# Fitting a helical minibinder to a Rhizobium DsbE protein

The surface this binder covers is built around a tryptophan and a cysteine at the start of a helix. A valine, a proline and a leucine give that helix a hydrophobic face, while the neighbouring loops and strands offer backbone groups and some acidic side chains. It belongs to a DsbE family thiol:disulfide interchange protein from Rhizobium.

Target sequence: MAGRRHPAVDLAPLAGLQAPSLNDQRLDGHIAVVNIFASWCVPCRLEHPALMELAKDPRIKLVGINYKDAPEKAAAFLQENGNPLAAIGIDTTGRSSIDWGVYGVPETFVIDRTGRIVLRHVGPIDEKSLTMDILPVLEENIAAE

Starting minibinder, 93 residues: SRRARLRAAALLAIALALRLVEQGGDESEAIDFLNEIQKISPAARRFFDDVQQDAPPGSEEFEEFDRLVENLTLEELREAMRAVRRAIEELLR

A model of the two together, with the target as the first chain:
């Protein structure tokens, strides 16, 4: 996956939120972070504060793929905890996430401006992994403009 | 059965991680614990996801496990987390 172009994406929006749907145009030309998550996923709930922190950086585009979830539960989760995601696509069957090589959640991908995956983070992000793993890659790719 | 024991251990692990954070434990500690279990194998990650989809927090089954750990101190939670990790590792061998 690393070094390869991201899979084609054209996913329906998460109903009940004002966030736009997720497609290739949301990713291409940006330093993007794609988070694959579900409301039933406890590690996803634990990583949420790190995602809220990451979303504060206007140089990146943080987006989500909602994995095998009920739309109303996913919307409630984001409404209750805050929504760090600039765009959200639903993947109710999990088939789109298979294109990303994802069979469990959460997973986070960093994508450069040319659409190439430059980092895959398996499992939840915390303050430590955000600082030591995610942010250095983001800064490198932001600088490489 | 082995599958039933693994399911119970998974639910207990999740309940312990949530209680650790609720009792003022470090979120990183709970995350590290769950990560170490789920990194045992790709099958372990898939199993944990399936269990969580089937018995998420708030479900009757999950709440039975949460009640087992609701009164543990932080040190007791950490001890139980270590024990549950060992049990899961043995069940996945």
């Amino acid at each position: 996956m690393a070094g390869r172009r991201h899979p084609a994406v054209d996913l329906a929006p998460l109903a009940g939120l004002q966030a736009p749907s997720l497609n290739d145009q949301r990713l291409d030309g940006h330093i993007a972070v794609v988070n694959i998550f579900a409301s039933w996923c406890v590690p996803c709930r634990l990583e949420h504060p790190a995602l809220m922190e990451l979303a504060k950086d206007p140089r990146i585009k943080l987006v989500g793929i909602n994995y095998k979830d009920a739309p109303e539960k996913a919307a409630a989760f984001l409404q209750e905890n805050g929504n760090p995601l600039a765009a959200i696509g639903i993947d109710t069957t999990g088939r789109s996430s298979i294109d990303w090589g994802v069979y469990g959640v959460p997973e986070t991908f960093v994508i450069d401006r040319t659409g190439r995956i430059v980092l895959r983070h398996v499992g939840p992000i915390d303050e430590k992994s955000l600082t030591m793993d995610i942010l250095p890659v983001l800064e490198e790719n932001i600088a490489a403009e | 059965s082995r599958r039933a024991r693994l399911r119970a251990a998974a639910l207990l692990a999740i309940a312990l991680a949530l209680r650790l954070v609720e009792q003022g434990g470090d979120e990183s500690e709970a995350i590290d614990f769950l990560n170490e279990i789920q990194k045992i194998s790709p099958a372990a990650r898939r199993f944990f996801d399936d269990v969580q989809q089937d018995a998420p927090p708030g479900s009757e089954e999950f709440e039975e496990f949460d009640r087992l750990v609701e009164n543990l101190t932080l040190e007791e939670l950490r001890e139980a987390m270590r024990a549950v990790r060992r049990a899961i590792e043995e069940l996945l061998r």

All structures and binding effects here come from computation, not measurement, and may be mistaken.

At the outset, binder helix 1 rests on target V42, helix 2 crosses target P43, L46, P124 and D126, and helix 3 runs from the target's G104 loop to its W40. Each trial mutates the incumbent, the best design so far. Mutations always name binder positions.

## Trial 1: L34R/R46T

Binder L34, on helix 2, sits against target P43, while R46 on helix 3 only grazes target Y103. Predicted binding is far weaker, and the variant cannot be placed reliably. Putting a charge against the proline is a plausible cause, though R46T may contribute.

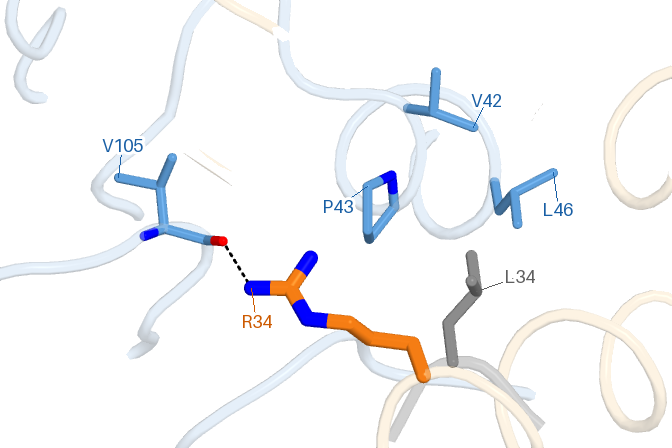
L34R with target V42, P43, L46 and V105, showing the old side chain in gray, the new in orange and the target in blue. Each close-up shows one of several predicted models, with close polar atoms joined by dashes; the description keeps to bonds found in a majority of the models.

## Trial 2: L18F/E27K

L18 on binder helix 1 leans on target V42, and E27 on helix 2 brushes target L46 and P49. The pair is predicted to diminish binding. F18 reaches target R45 and L46 as well as V42, but helix 3 loses some packing on target G104 and E107. The larger ring may shift the binder's seating.

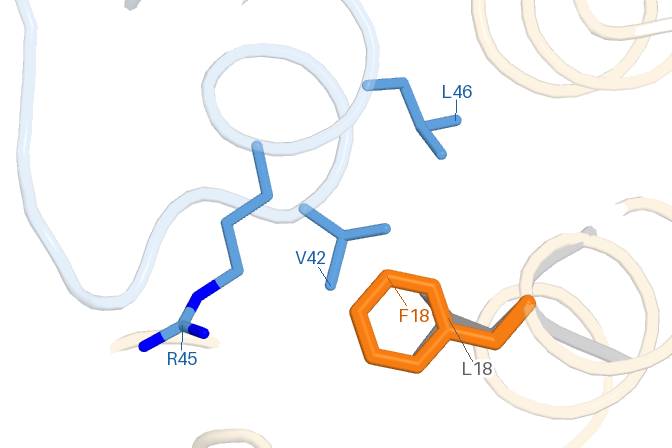
L18F beside target V42, R45 and L46.

## Trial 3: L18I/E27F

The same leucine on target V42 becomes isoleucine, and the marginal glutamate turns aromatic. Predicted binding is weaker. I18 keeps the valine contact and F27 settles on target L46 and P49, so the contacts do not explain the loss.

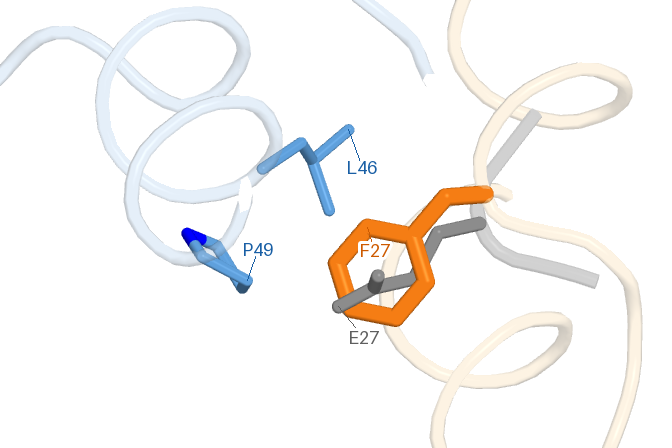
E27F beside target L46 and P49.

## Trial 4: L18R/A30V

Binder L18, against target V42, now changes along with A30, a helix 2 residue just within reach of target L46. This is predicted to diminish binding greatly. R18 still meets the valine and V30 gains no real contact. Binder R46 picks up target Y103, while S28 loses its packing on target D126. A charged group probably suits this hydrophobic patch poorly, although V30 could share the blame.

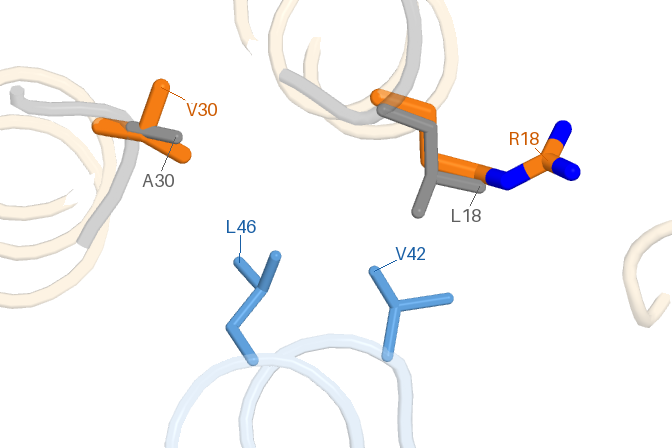
L18R and A30V with target V42 and L46.

## Trial 5: R45H/Q52V

On helix 3, binder R45 forms a salt bridge with target E107 and hydrogen bonds to the backbone of G104 and P106. Binder Q52 lies on target W40 and bonds to the V42 backbone. With both replaced, predicted binding is much weaker, and no dependable binding arrangement emerges. Histidine lacks arginine's reach and valine's side chain cannot hydrogen bond, so either could be responsible.

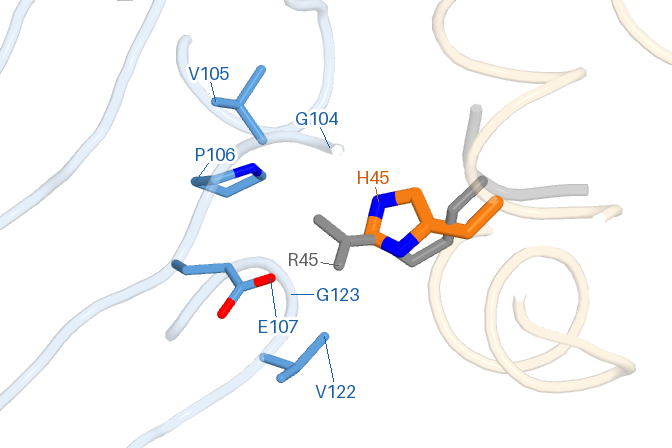
R45H with target G104 to E107, V122 and G123.

## Trial 6: Q52R/Q53R

Both helix 3 glutamines touch target W40, and Q52 also supplies the bond to target V42. The two arginines are predicted to diminish binding sharply, leaving the binder's position uncertain. Losing Q52 is common to this trial and the previous one, which suggests, without proving, that its fit matters.

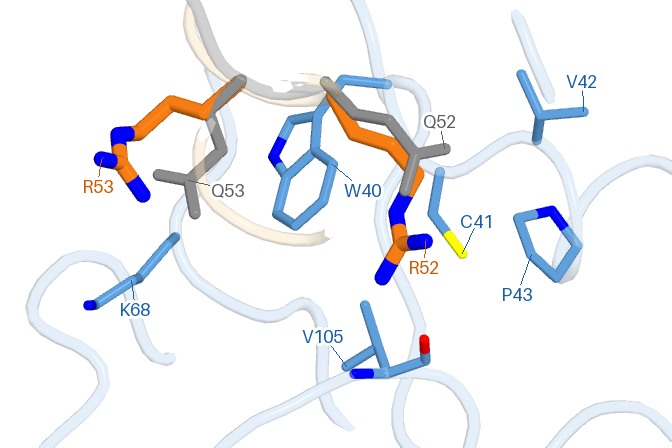
Q52R and Q53R, laid onto the earlier design's pose, with target W40, V42 and K68.

## Trial 7: I14L

Binder I14, on helix 1, contacts target V42. Swapping it for its isomer is predicted to boost binding greatly, and the variant becomes the incumbent.

L14 touches the same valine, but the surroundings adjust: binder V21 and A30 now meet target L46, and E27 meets target P49. On helix 3, R45 gives up its bond to target P106 and its packing on E107, and D49 eases off target W40. Moving the side chain's branch away from the backbone probably lets helices 1 and 2 sit more snugly on the hydrophobic face.

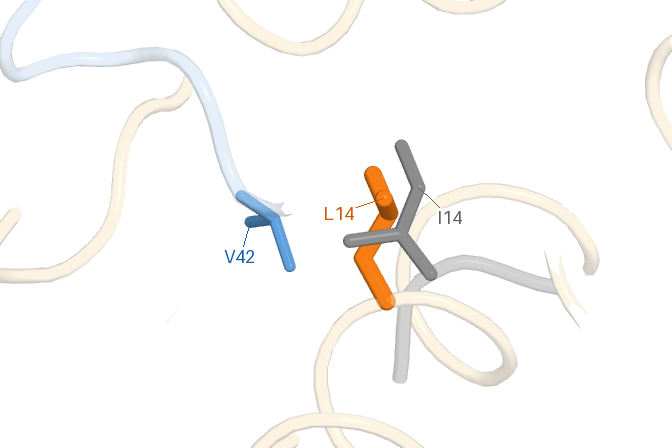
I14L beside target V42.

## Trial 8: S28K/P56V

S28 on binder helix 2 hydrogen bonds to target D126, and P56, in the loop after helix 3, rests on target W40. Predicted binding comes out far weaker. K28 touches target D126 and K128 with neither a hydrogen bond nor a salt bridge. V56 stays on the tryptophan, but binder P57 leaves target V42. The lost bond, the adjacent positive charges and a loosened loop are all plausible costs.

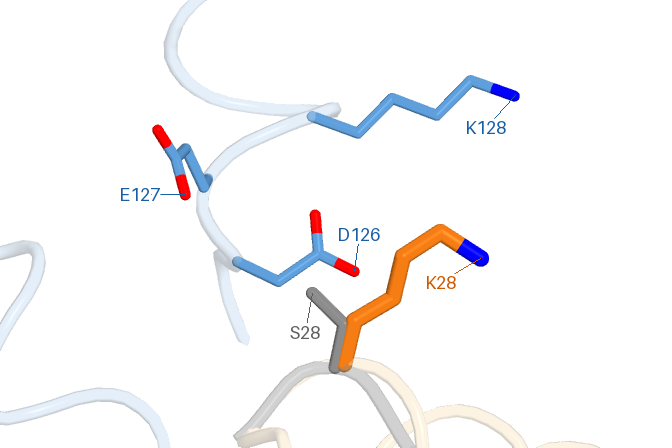
S28K with target D126, E127 and K128.

## Trial 9: E36R/D49N

Binder E36, on helix 2, has no consistent partner, and D49 on helix 3 now only skims target W40 and Y103 to V105. Predicted binding is stronger, so both mutations are carried forward. N49 lies against target G104 and bonds to the V105 backbone, and binder R45 regains its bond to target P106. A neutral side chain may suit this loop better than a carboxylate. R36 makes no lasting contact but could help through overall charge.

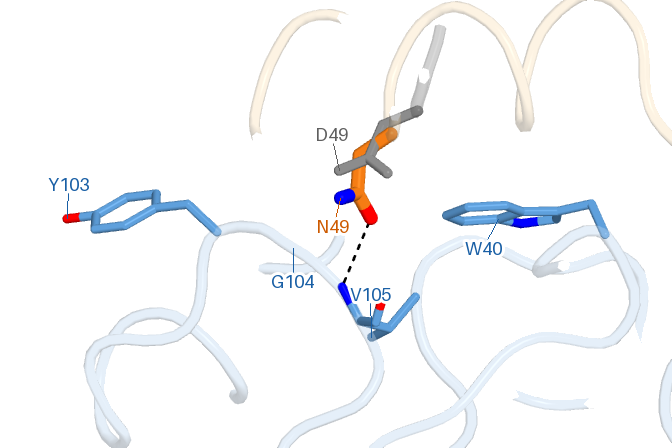
D49N with target W40, Y103, G104 and V105.

## Trial 10: L34I/P57G

Binder L34 covers target P43, and the loop residue P57 lies against target V42 and R45. The mutations are predicted to diminish binding. I34 retains its contact, whereas G57 has no regular hold on the target. Glycine removes contact surface and adds flexibility, a likely cost that cannot be separated from the effect of L34I.

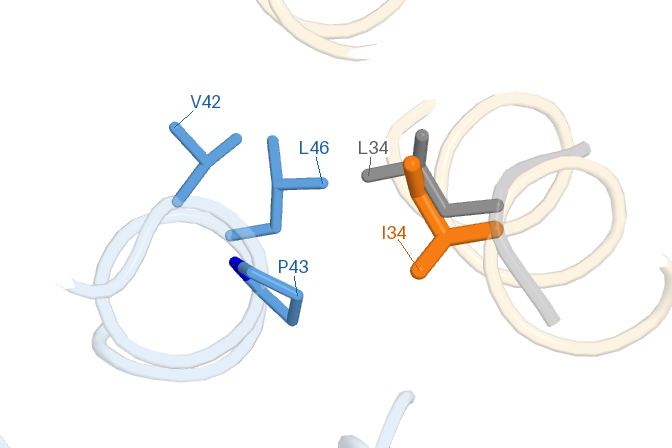
L34I with target V42, P43 and L46.

## Trial 11: K39F/R45W

K39 on binder helix 2 makes no persistent contact. Binder R45 touches target G104 and V122, bonds to the G104 and P106 backbone and pairs with E107. Installing two aromatics is predicted to boost binding, and this becomes the incumbent. F39 covers target V122 and G123, while W45 spreads across Y103, G104, V105 and V122. The added nonpolar contact apparently outweighs the lost polar bonds, though this trial cannot apportion the gain.

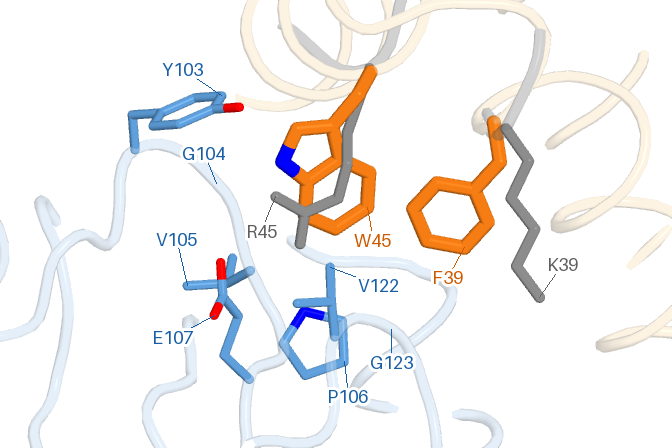
R45W and K39F with target Y103 to E107, V122 and G123.

## Trial 12: Q53H

Binder Q53 lies against target W40. With histidine there, predicted binding is essentially unchanged. H53 keeps the tryptophan and adds contact with target K68, including a backbone hydrogen bond. Such a bond may merely replace one made with water.

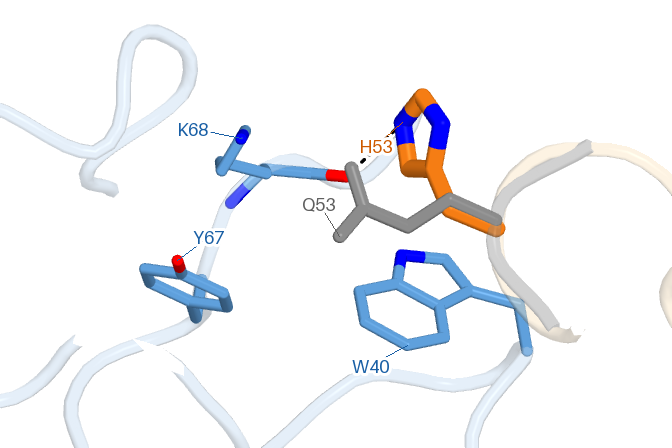
Q53H with target W40, Y67 and K68.

## Trial 13: I40R/Q53E

Binder I40, on helix 2, has no settled target contact, and changes here with Q53, the neighbour of target W40. Predicted binding stays about level. R40 remains unengaged, and E53 adds a salt bridge to target K68, perhaps earning only enough to pay for shedding water.

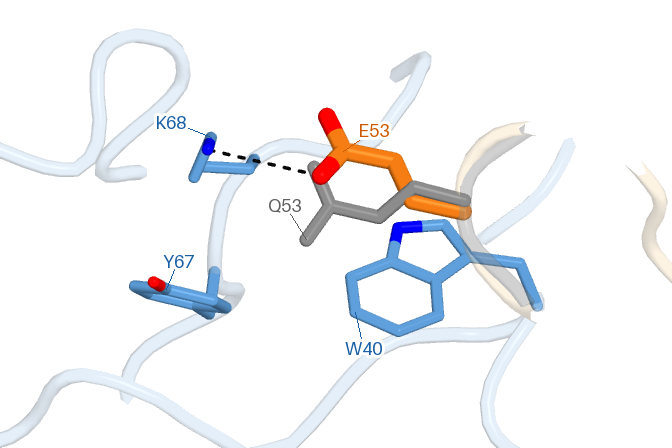
Q53E beside target W40, Y67 and K68.

## Trial 14: Q53M

The same glutamine on target W40 becomes a nonpolar residue of similar length. This makes little difference to predicted binding. M53 touches target W40 and K68. Every side chain tried here on this incumbent keeps the tryptophan contact, which may be all the position needs.

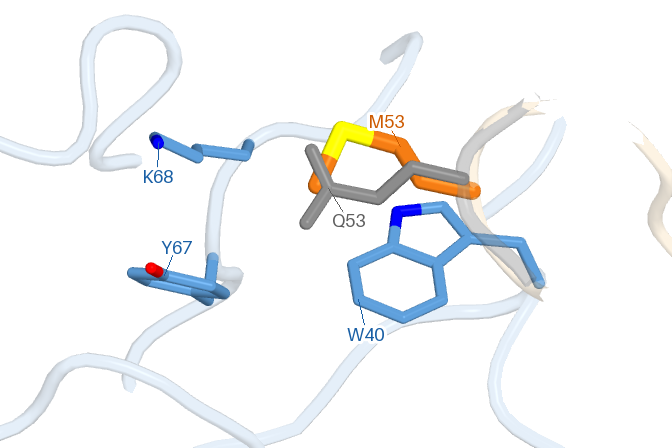
Q53M near target W40, Y67 and K68.

## Trial 15: R46W/N49V

In the incumbent, R46 rests on target Y103, and N49 touches target G104 and bonds to the V105 backbone. Predicted binding holds roughly steady. W46 hardly reaches the tyrosine, and V49 loses the hydrogen bond but contacts target W40 and G104. This fits the idea that being uncharged at position 49 matters more than the bond, although the two mutations could offset each other.

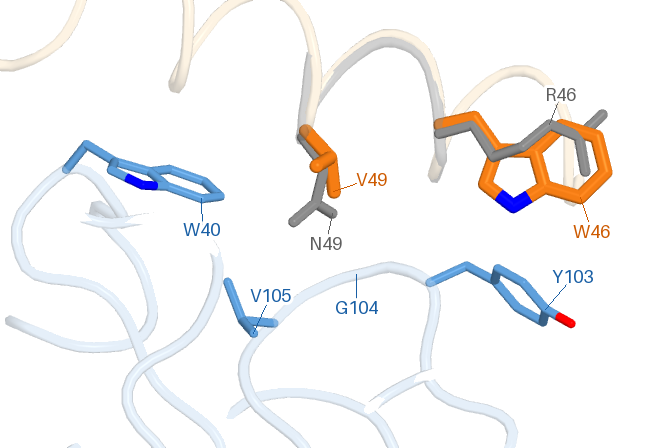
N49V and R46W with target W40, Y103, G104 and V105.

## Trial 16: Q23A/W45R

Q23 on binder helix 1 has no stable contact, while W45 lies across target Y103 to V105 and V122. The pair is predicted to leave binding much as it was. The restored arginine bonds to the target's G104 backbone and pairs with E107, apparently a fair exchange for the tryptophan's packing.

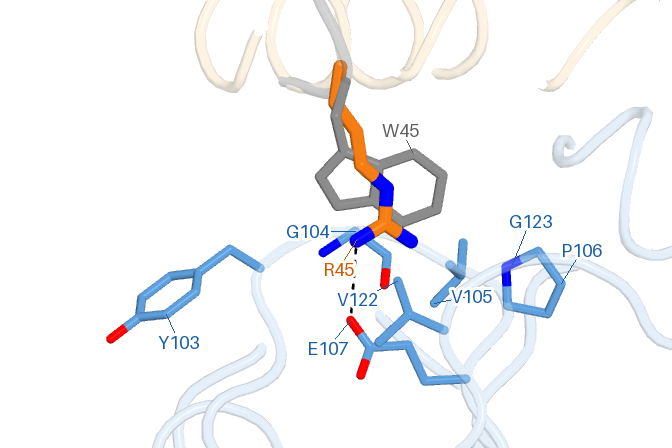
W45R with target Y103 to E107, V122 and G123.

## Trial 17: E27A/W45R

The tryptophan on the target's G104 loop reverts again, this time with trimming of binder E27, which touches target P49. Predicted binding is about the same. A27 only brushes target L46, and the arginine again engages target G104 and E107. Both reversions retain F39 at no evident cost, which points to K39F as the likelier source of the gain in trial 11, though it is never tested alone.

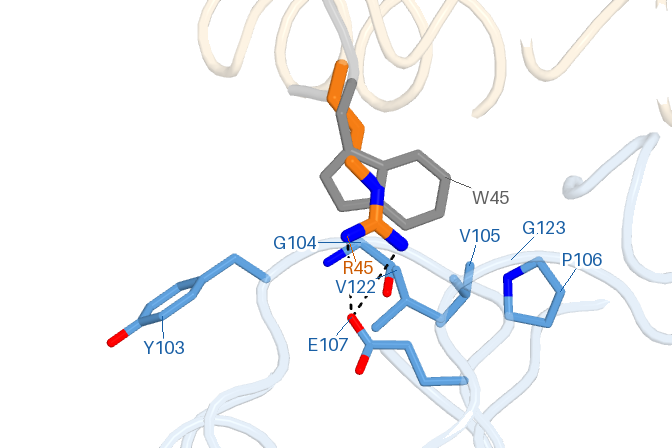
W45R beside target G104, V105, E107 and V122.

## Trial 18: P57L

Binder P57 sits against target W40, V42 and R45. Leucine has no appreciable effect on predicted binding. It keeps those contacts, and binder F62 also reaches target V42. Set beside the glycine variant, this suggests that nonpolar bulk matters more here than the proline ring.

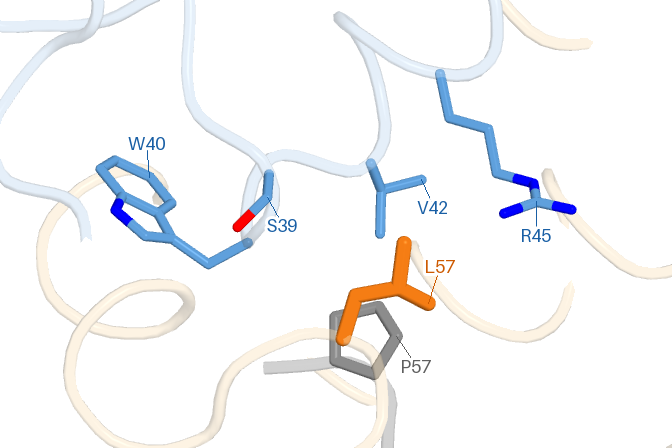
P57L with target S39, W40, V42 and R45.

## The final design and what the target wants

The best design is the incumbent from trial 11, carrying I14L/E36R/K39F/R45W/D49N. Its predicted binding is far stronger than that of the start, and its interface is modelled with confidence.

Final sequence: SRRARLRAAALLALALALRLVEQGGDESEAIDFLNRIQFISPAAWRFFNDVQQDAPPGSEEFEEFDRLVENLTLEELREAMRAVRRAIEELLR

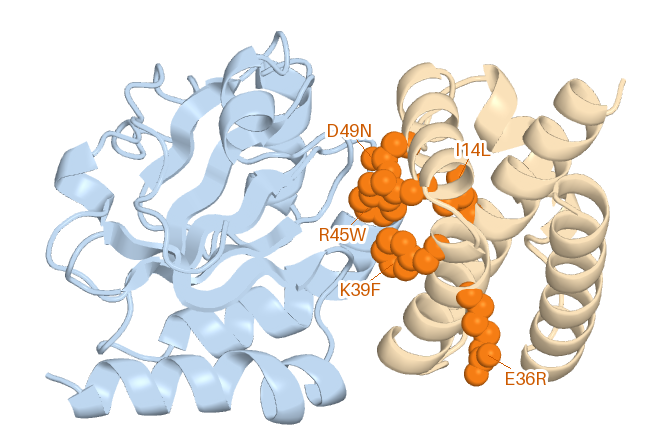
The whole final complex, with the target pale blue, the binder pale orange and side chains that differ from the start as orange spheres.

The predictions favor a close aliphatic fit over target V42, P43 and L46, supplied by binder L14, L18, V21, A30, I31 and L34. Shape counts, since leucine in place of isoleucine at 14 is the one large gain traced to a single mutation. Alongside this core, they favor an aromatic at binder 39 over target V122 and G123, tryptophan or arginine at 45, and an uncharged residue at 49 against the target's G104 loop.

They also favor keeping binder S28 bonded to target D126, Q52 bonded to the target's V42 backbone, P56 on target W40, and proline or leucine at 57. Binder position 53 tolerates varied chemistry, but reaching target K68 from it brings no predicted benefit.

The changes to avoid are arginine at binder 18, 34 or 52, other replacements of L18, L34 or Q52, lysine at 28 and glycine at 57. Each of these cautions rests on paired mutations, so the blame on any one position remains an inference.